User: Which surface of the target does the binder cover? The target is a DUF192 domain-containing protein from Halomonadaceae, possibly just one domain of it, and the binder is a 64-residue minibinder.

Target: MMRMKYVLLVAWGGLLWMSAGAGQARAGLDHVTLTFAEHQLSVEVARQPQERARGLMGRETLAPDAGMLFVYARQQPPTSSFWMYRTLIPLDIAFLGADGEIRAIRRMLPCRTASREDCPRYAAGAPFRAALEVNAGYFSRHGLEVGDRLPIAALLPSR

Starting binder: PERLFKSGDELYDFFMFIFENPEKLSPEQRAKGRRAWRQPRYRELVQRFFGDVTDEDLAFLDEV

Modelled complex:
Amino acid sequence: MMRMKYVLLVAWGGLLWMSAGAGQARAGLDHVTLTFAEHQLSVEVARQPQERARGLMGRETLAPDAGMLFVYARQQPPTSSFWMYRTLIPLDIAFLGADGEIRAIRRMLPCRTASREDCPRYAAGAPFRAALEVNAGYFSRHGLEVGDRLPIAALLPSR
Amino acid sequence: PERLFKSGDELYDFFMFIFENPEKLSPEQRAKGRRAWRQPRYRELVQRFFGDVTDEDLAFLDEV
């Protein structure tokens, strides 16, 4: 039935447009698709301090090809750390240079404690301009490792 | 130096609120944010919790 194809095109365009504009109405993050090799990863982009601090807190699931990209106006030092306060699912994080090079990968475990200071912190160990959080095992399953480059440069804020 | 927060968690909740609601702040909340940011110990905690926070990120606390 031709109407299925036409409806999907219209719904896709309309849904995508509404979703793309929803950031203002719903206070949601930007959604961007990263394409690399034969993979697509749908990321939410955390730019503001509160967006980065909230991260993936409270999420009970994360779609297999979804993630969150944390972006910084300035290069972050190797001692800069991420934590998993109120983060309910295990994650892997890649720390990225301005050119998108993966400089470090860490496995992060859920933390449900009442005090933020009781949650483990995971230091980058390298300078970075962005960080990508995905489901635990994502990088390994897709053959991504330190030295590989992700297409995030256009998403980095200018000063 | 004045104690403004009972714990790091109270500081976190306060700064999360002011970052998420810049247009809804009372004069008292703006003043508390400014006082906290001037104290090195609170500035250090804000950087630890939120990262990459600049004077420019908090400039809205000075607006009427």

Advisor: It covers an arginine-rich surface with a few nonpolar footholds. The binder's first helix runs from target R116 to the helix bearing target P49, Q50, A53 and R54. Its third helix and the following loop reach target W83, R52, Y72, R74 and Q76. All structures and binding outcomes here are computed, with no experiment behind them.

User: Call the best design so far the template. True or false: the E20S/D52Q candidate is predicted to bind less tightly than the template.

Advisor: True, it is predicted to bind less tightly. Binder E20, in the first helix, forms a salt bridge with target R54, and loop residue D52 forms one with target R74. Both replacements are neutral, so lost charge pairing may be the cost, though the candidate has no reliable pose to confirm it.

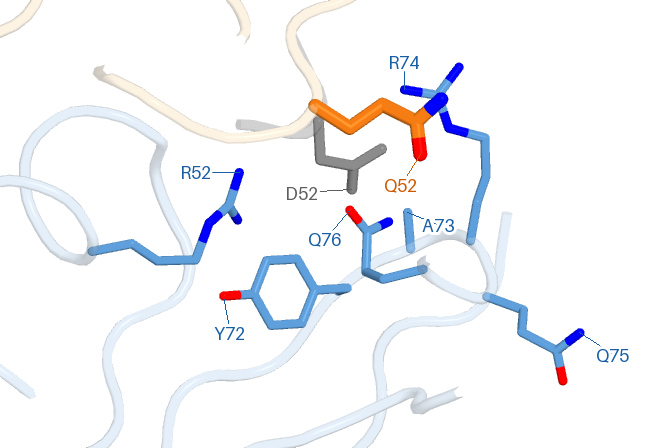
D52Q overlaid on the template's pose near target R52, Y72, R74 and Q76, with the old side chain gray, the new one orange and target residues blue. Here and below, any dashes link polar atoms that lie close in one sampled model; a bond that most other predictions lack is treated as absent in the text.

User: Quick check on F49W/F50E: predicted gain, loss or wash?

Advisor: A loss. Binder F49, in the third helix, rests against target W83, while F50 in the loop covers target P49 and A53. The candidate cannot be placed with confidence. Tryptophan adds bulk and glutamate brings charge to a nonpolar patch, so either could be responsible.

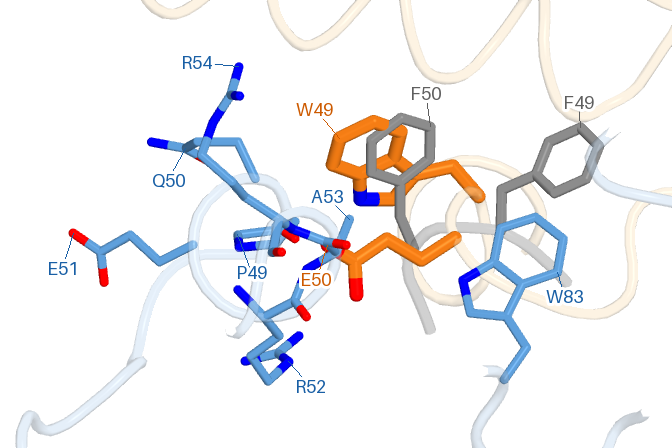
F49W/F50E overlaid on the template's pose near target P49, A53 and W83.

User: Consider F49N/D52G. Is it expected to raise, lower or preserve binding?

Advisor: It is expected to raise it, and this becomes the template. Binder N49 hydrogen-bonds to target R116, where phenylalanine offered only nonpolar contact with W83. G52 gives up the salt bridge to target R74, but its backbone hydrogen-bonds to target R52 and Q76, perhaps helped by glycine's flexibility. Elsewhere, binder G8 gains a backbone bond to R116, T54 meets R74, and D13 loses its salt bridge to R116. Neither change can take the credit alone.

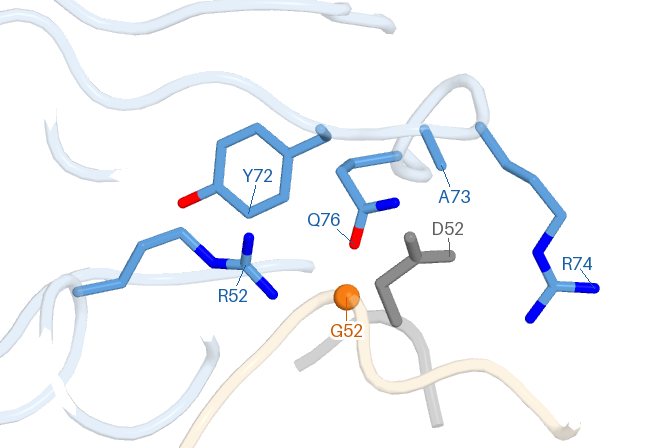
D52G beside target R52, Y72, R74 and Q76.

User: Rate G51V for its predicted effect on binding.

Advisor: Beneficial, most likely, so it joins the template. This loop position keeps its backbone hydrogen bond to target R52, and valine adds contact with target Y72. Binder G52 loses its own bond to R52, but the added nonpolar contact seems to outweigh that.

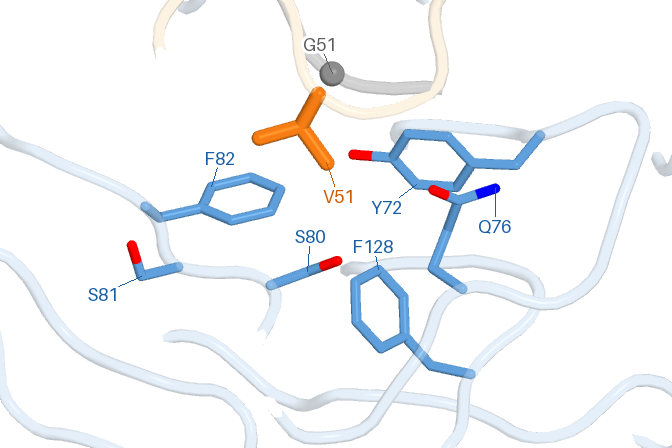
G51V among target Y72, Q76, S81 and F82.

User: True or false: M16L/G52D is modelled as a weaker binder than the template.

Advisor: True, it is modelled as far weaker, with no dependable pose. Binder M16, in the first helix, lies against target Q50 and R54, and branched leucine may fit there less easily than flexible methionine. Aspartate at 52 could also restrict the backbone that bonds to target Q76.

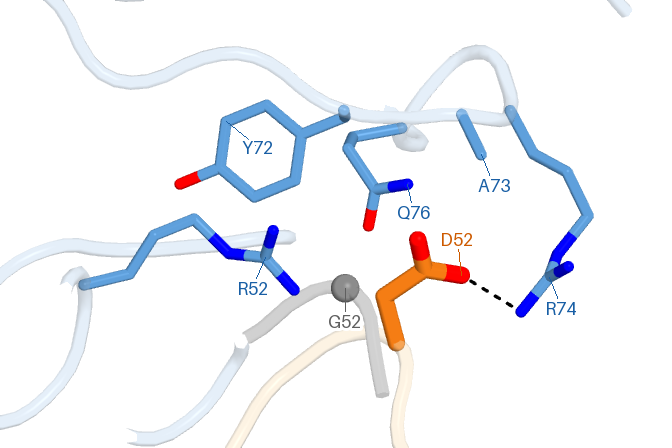
G52D near target R52, Y72, R74 and Q76.

User: And N49S/G52A/D57A: gain, loss or wash in the prediction?

Advisor: A large loss. In the template, binder N49 touches target W83 and bonds to R116, G52 bonds to target Q76, and D57 in the fourth helix touches target P49. Serine has less reach, and the alanines may stiffen the loop and trim the contact at 57. These are only possible causes, since the candidate's placement is uncertain.

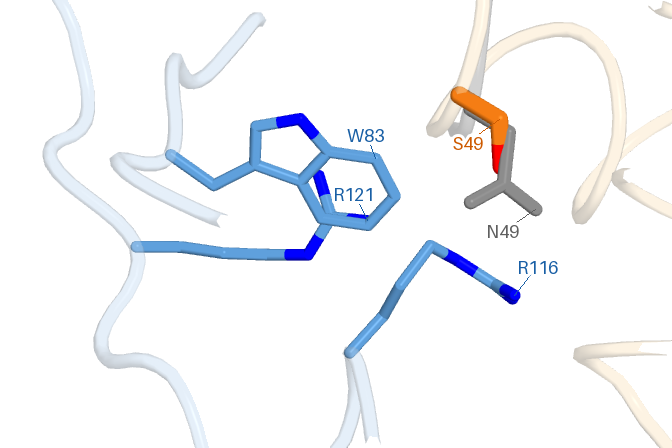
N49S overlaid on the template's pose near target W83, R116 and R121.

User: Does Y12P/E20K/F50L raise, lower or preserve predicted binding?

Advisor: It lowers it sharply, and no convincing pose emerges. Proline removes the ring that binder Y12 lays against target W83 and R116, and may kink the first helix. Lysine at 20 would face target R54 with a like charge, while leucine at 50 offers target A53 less surface.

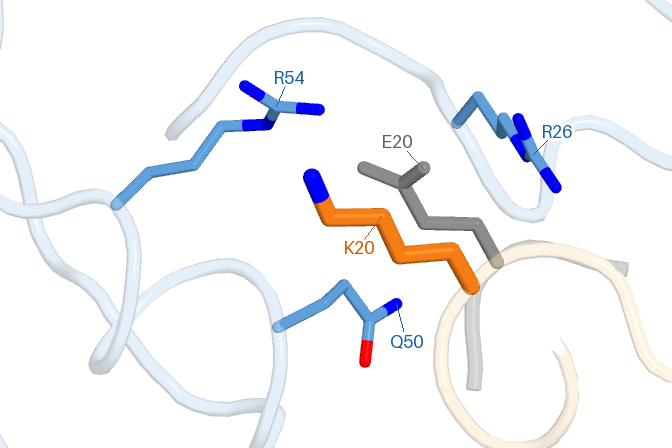
E20K overlaid on the template's pose near target Q50 and R54.

User: How does F19I/E56Q/D57N rate in the model?

Advisor: Very harmful, most likely. Binder F19, in the first helix, covers target P49 and Q50. In the fourth helix, E56 pairs with target R74 and D57 touches P49. The candidate loses an aromatic face and two negative charges, and without a trustworthy pose their effects cannot be separated.

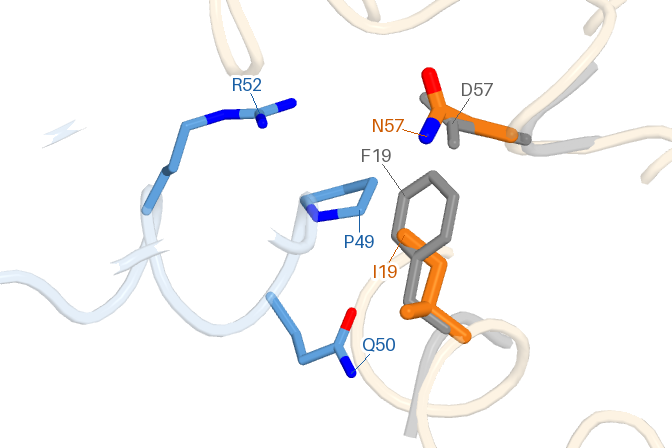
F19I and D57N overlaid on the template's pose near target P49, Q50 and R52.

User: True or false: F19N/R48Q is expected to bind less tightly than the template.

Advisor: True, it is expected to bind much less tightly, and its position on the target is unresolved. Binder R48, in the third helix, touches target R121 and bonds to it through the backbone, despite their like charges. Glutamine could ease that repulsion, but any benefit is hidden. Small, polar asparagine at 19 is plausibly a poor cover for target P49.

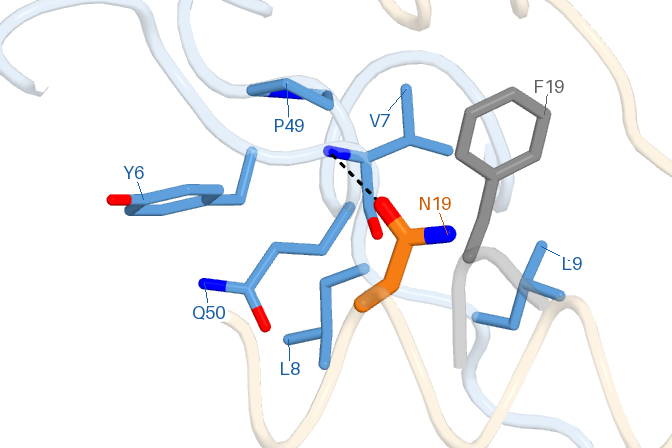
F19N with target P49, Q50 and the stretch from Y6 to L9.

User: Is G8D/N49Y/G52D a computed gain, loss or wash?

Advisor: A large loss, with no secure pose. The backbones of binder G8, in the first helix, and G52 bond to target R116 and Q76 respectively. Aspartates might disturb those close approaches, even beside a positive surface. Tyrosine may also crowd the space N49 occupies by target W83 and R116.

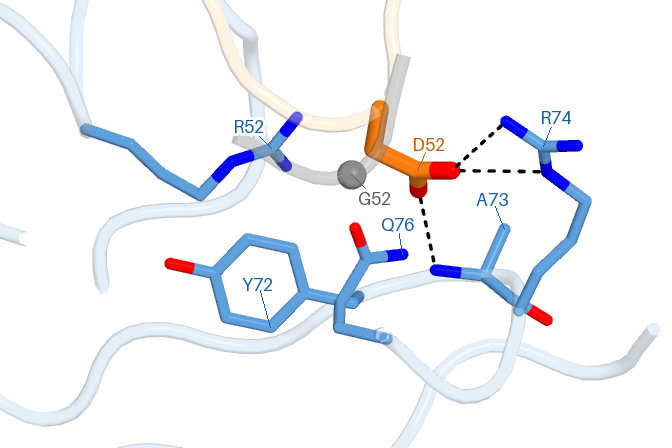
G52D beside target R52, A73, R74 and Q76.

User: Consider D9W/F19E/N49D. Which way does predicted binding move?

Advisor: Far down. Binder D9, in the first helix, forms a salt bridge with target R116 while sitting near the like-charged E117. Tryptophan cannot keep that bridge, and the other changes bring charges up to target P49 and W83. No reliable pose shows which matters most.

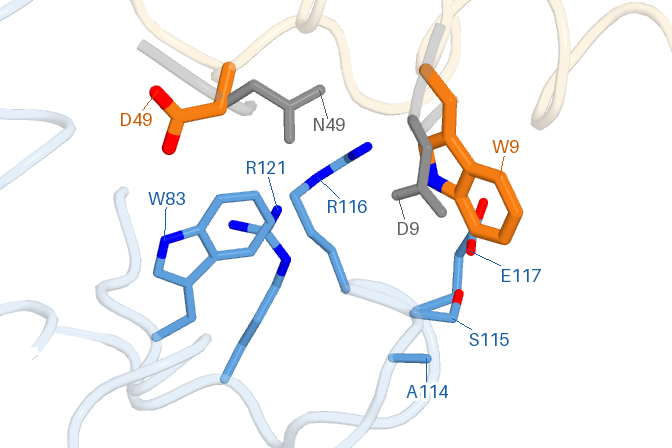
D9W and N49D overlaid on the template's pose near target W83, R116 and E117.

User: Rate the modelled effect of D9N/V53H.

Advisor: Strongly harmful, most likely, and the binding geometry is uncertain. Asparagine keeps roughly the shape of binder D9 but lacks the charge that pairs with target R116. Loop residue V53 only grazes target P49 and R52, yet a larger histidine might not fit, so the lost charge is not the only suspect.

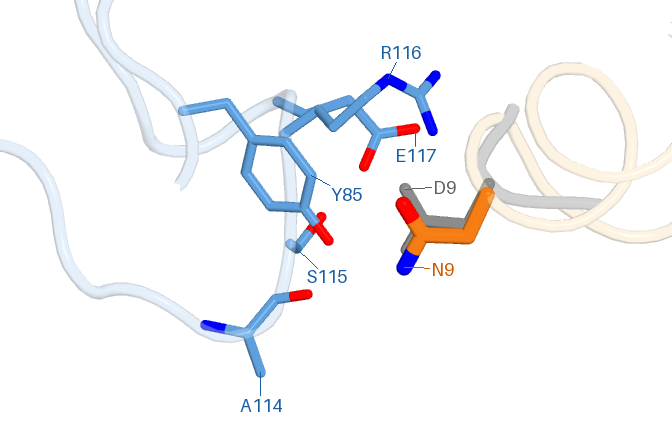
D9N overlaid on the template's pose near target S115, R116 and E117.

User: True or false: G8P/F17Y/R38E is predicted to bind less tightly than the template.

Advisor: False; it is predicted to bind far more tightly and becomes the template. Binder P8 trades glycine's backbone bond to target R116 for contact with E117. Binder D9 gains contact with target S115 and a bond to the R116 backbone, and Y12 bonds to E117, while N49 loses its bond to R116.

Binder positions 17, in the first helix, and 38, in the second, have no consistent target contact before or after. Proline may steady the start of its helix, and R38E may suit a positive target by making the binder more negative, but no change is isolated.

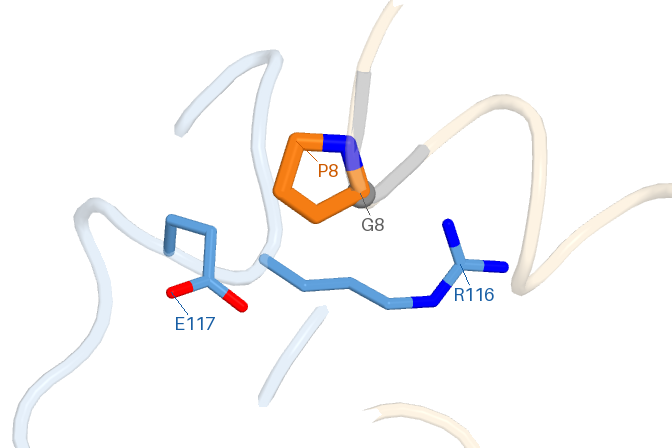
G8P beside target R116 and E117.

User: Quick check on M16Q/F19P/F50Y: predicted gain, loss or wash?

Advisor: A large loss, with no settled pose. Binder M16, F19 and F50 together cover target P49, Q50 and A53. Glutamine and tyrosine make that cover more polar, while proline removes a ring and may distort the first helix.

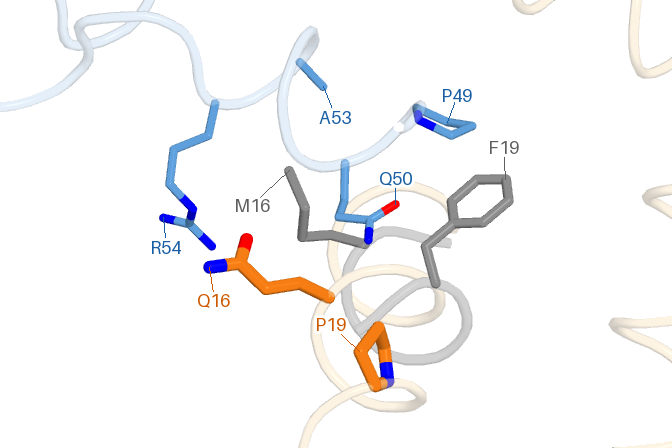
M16Q and F19P overlaid on the template's pose near target P49, Q50, A53 and R54.

User: Does N49W raise, lower or preserve predicted binding?

Advisor: It lowers it greatly. In the template, binder N49 touches target W83 and hydrogen-bonds to it. Tryptophan lies against W83 and R116 but loses that bond. Although binder F50 gains contact with target Q50, P8 leaves target E117 and D9 leaves S115. This single change suggests that the large ring unsettles the neighboring first helix.

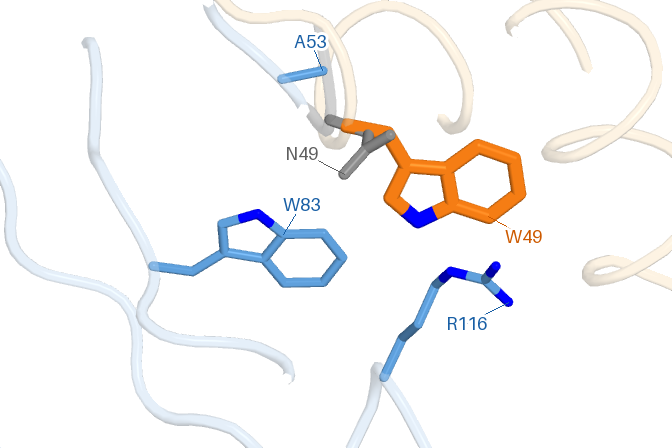
N49W near target A53, W83 and R116.

User: Rate D13N/N49H for its expected effect on binding.

Advisor: Harmful, most likely. Binder D13, in the first helix, has a salt bridge with target R116 in this template, and asparagine reduces it to a hydrogen bond. H49 keeps the bond to target W83, adds one to R116, and touches both along with A53. Those gains do not explain a loss, so the missing charge is a plausible cause, though histidine's bulk could contribute.

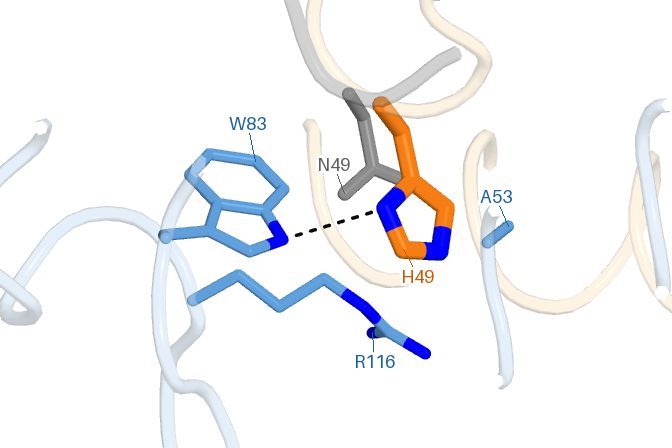
N49H near target A53, W83 and R116.

User: Which design comes out best overall?

Advisor: The one carrying G8P/F17Y/R38E/F49N/G51V/D52G. It is predicted to bind far better than the start, with a confidently modelled interface.

Final binder: PERLFKSPDELYDFFMYIFENPEKLSPEQRAKGRRAWEQPRYRELVQRNFVGVTDEDLAFLDEV

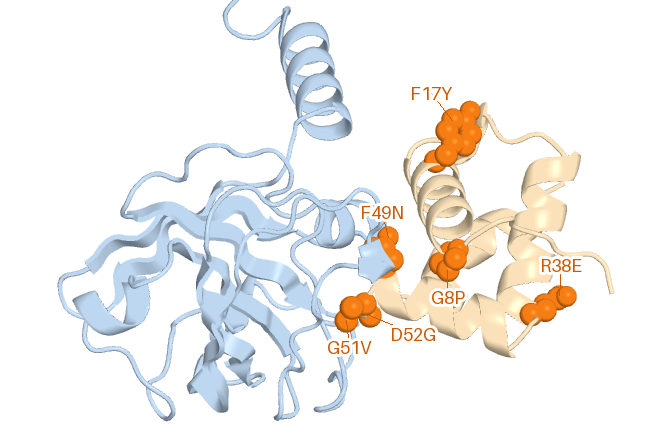
The whole final complex, with the target pale blue, the binder pale orange and the side chains that differ from the start as orange spheres.

User: What does this target want from a binder?

Advisor: The predictions favor acidic side chains facing its arginines: binder D9 and D13 at target R116, E20 at R54, and E56 at R74. They favor a nonpolar cover over target P49, Q50 and A53, supplied by binder M16, F19 and F50, with V53 and D57 also touching P49. Near target W83 and E117, they favor an aromatic Y12, accompanied by P8 and R48, and a compact, neutral hydrogen-bonding residue at 49. In the loop, they favor flexible G52 and nonpolar V51, which ends up against target F82 while its backbone bonds to R52.

They disfavor removing or reversing those acidic charges, making the nonpolar cover polar, placing proline at 12 or 19, and putting a large ring at 49. Most of these lessons come from combined changes, and only G51V and N49W are seen alone.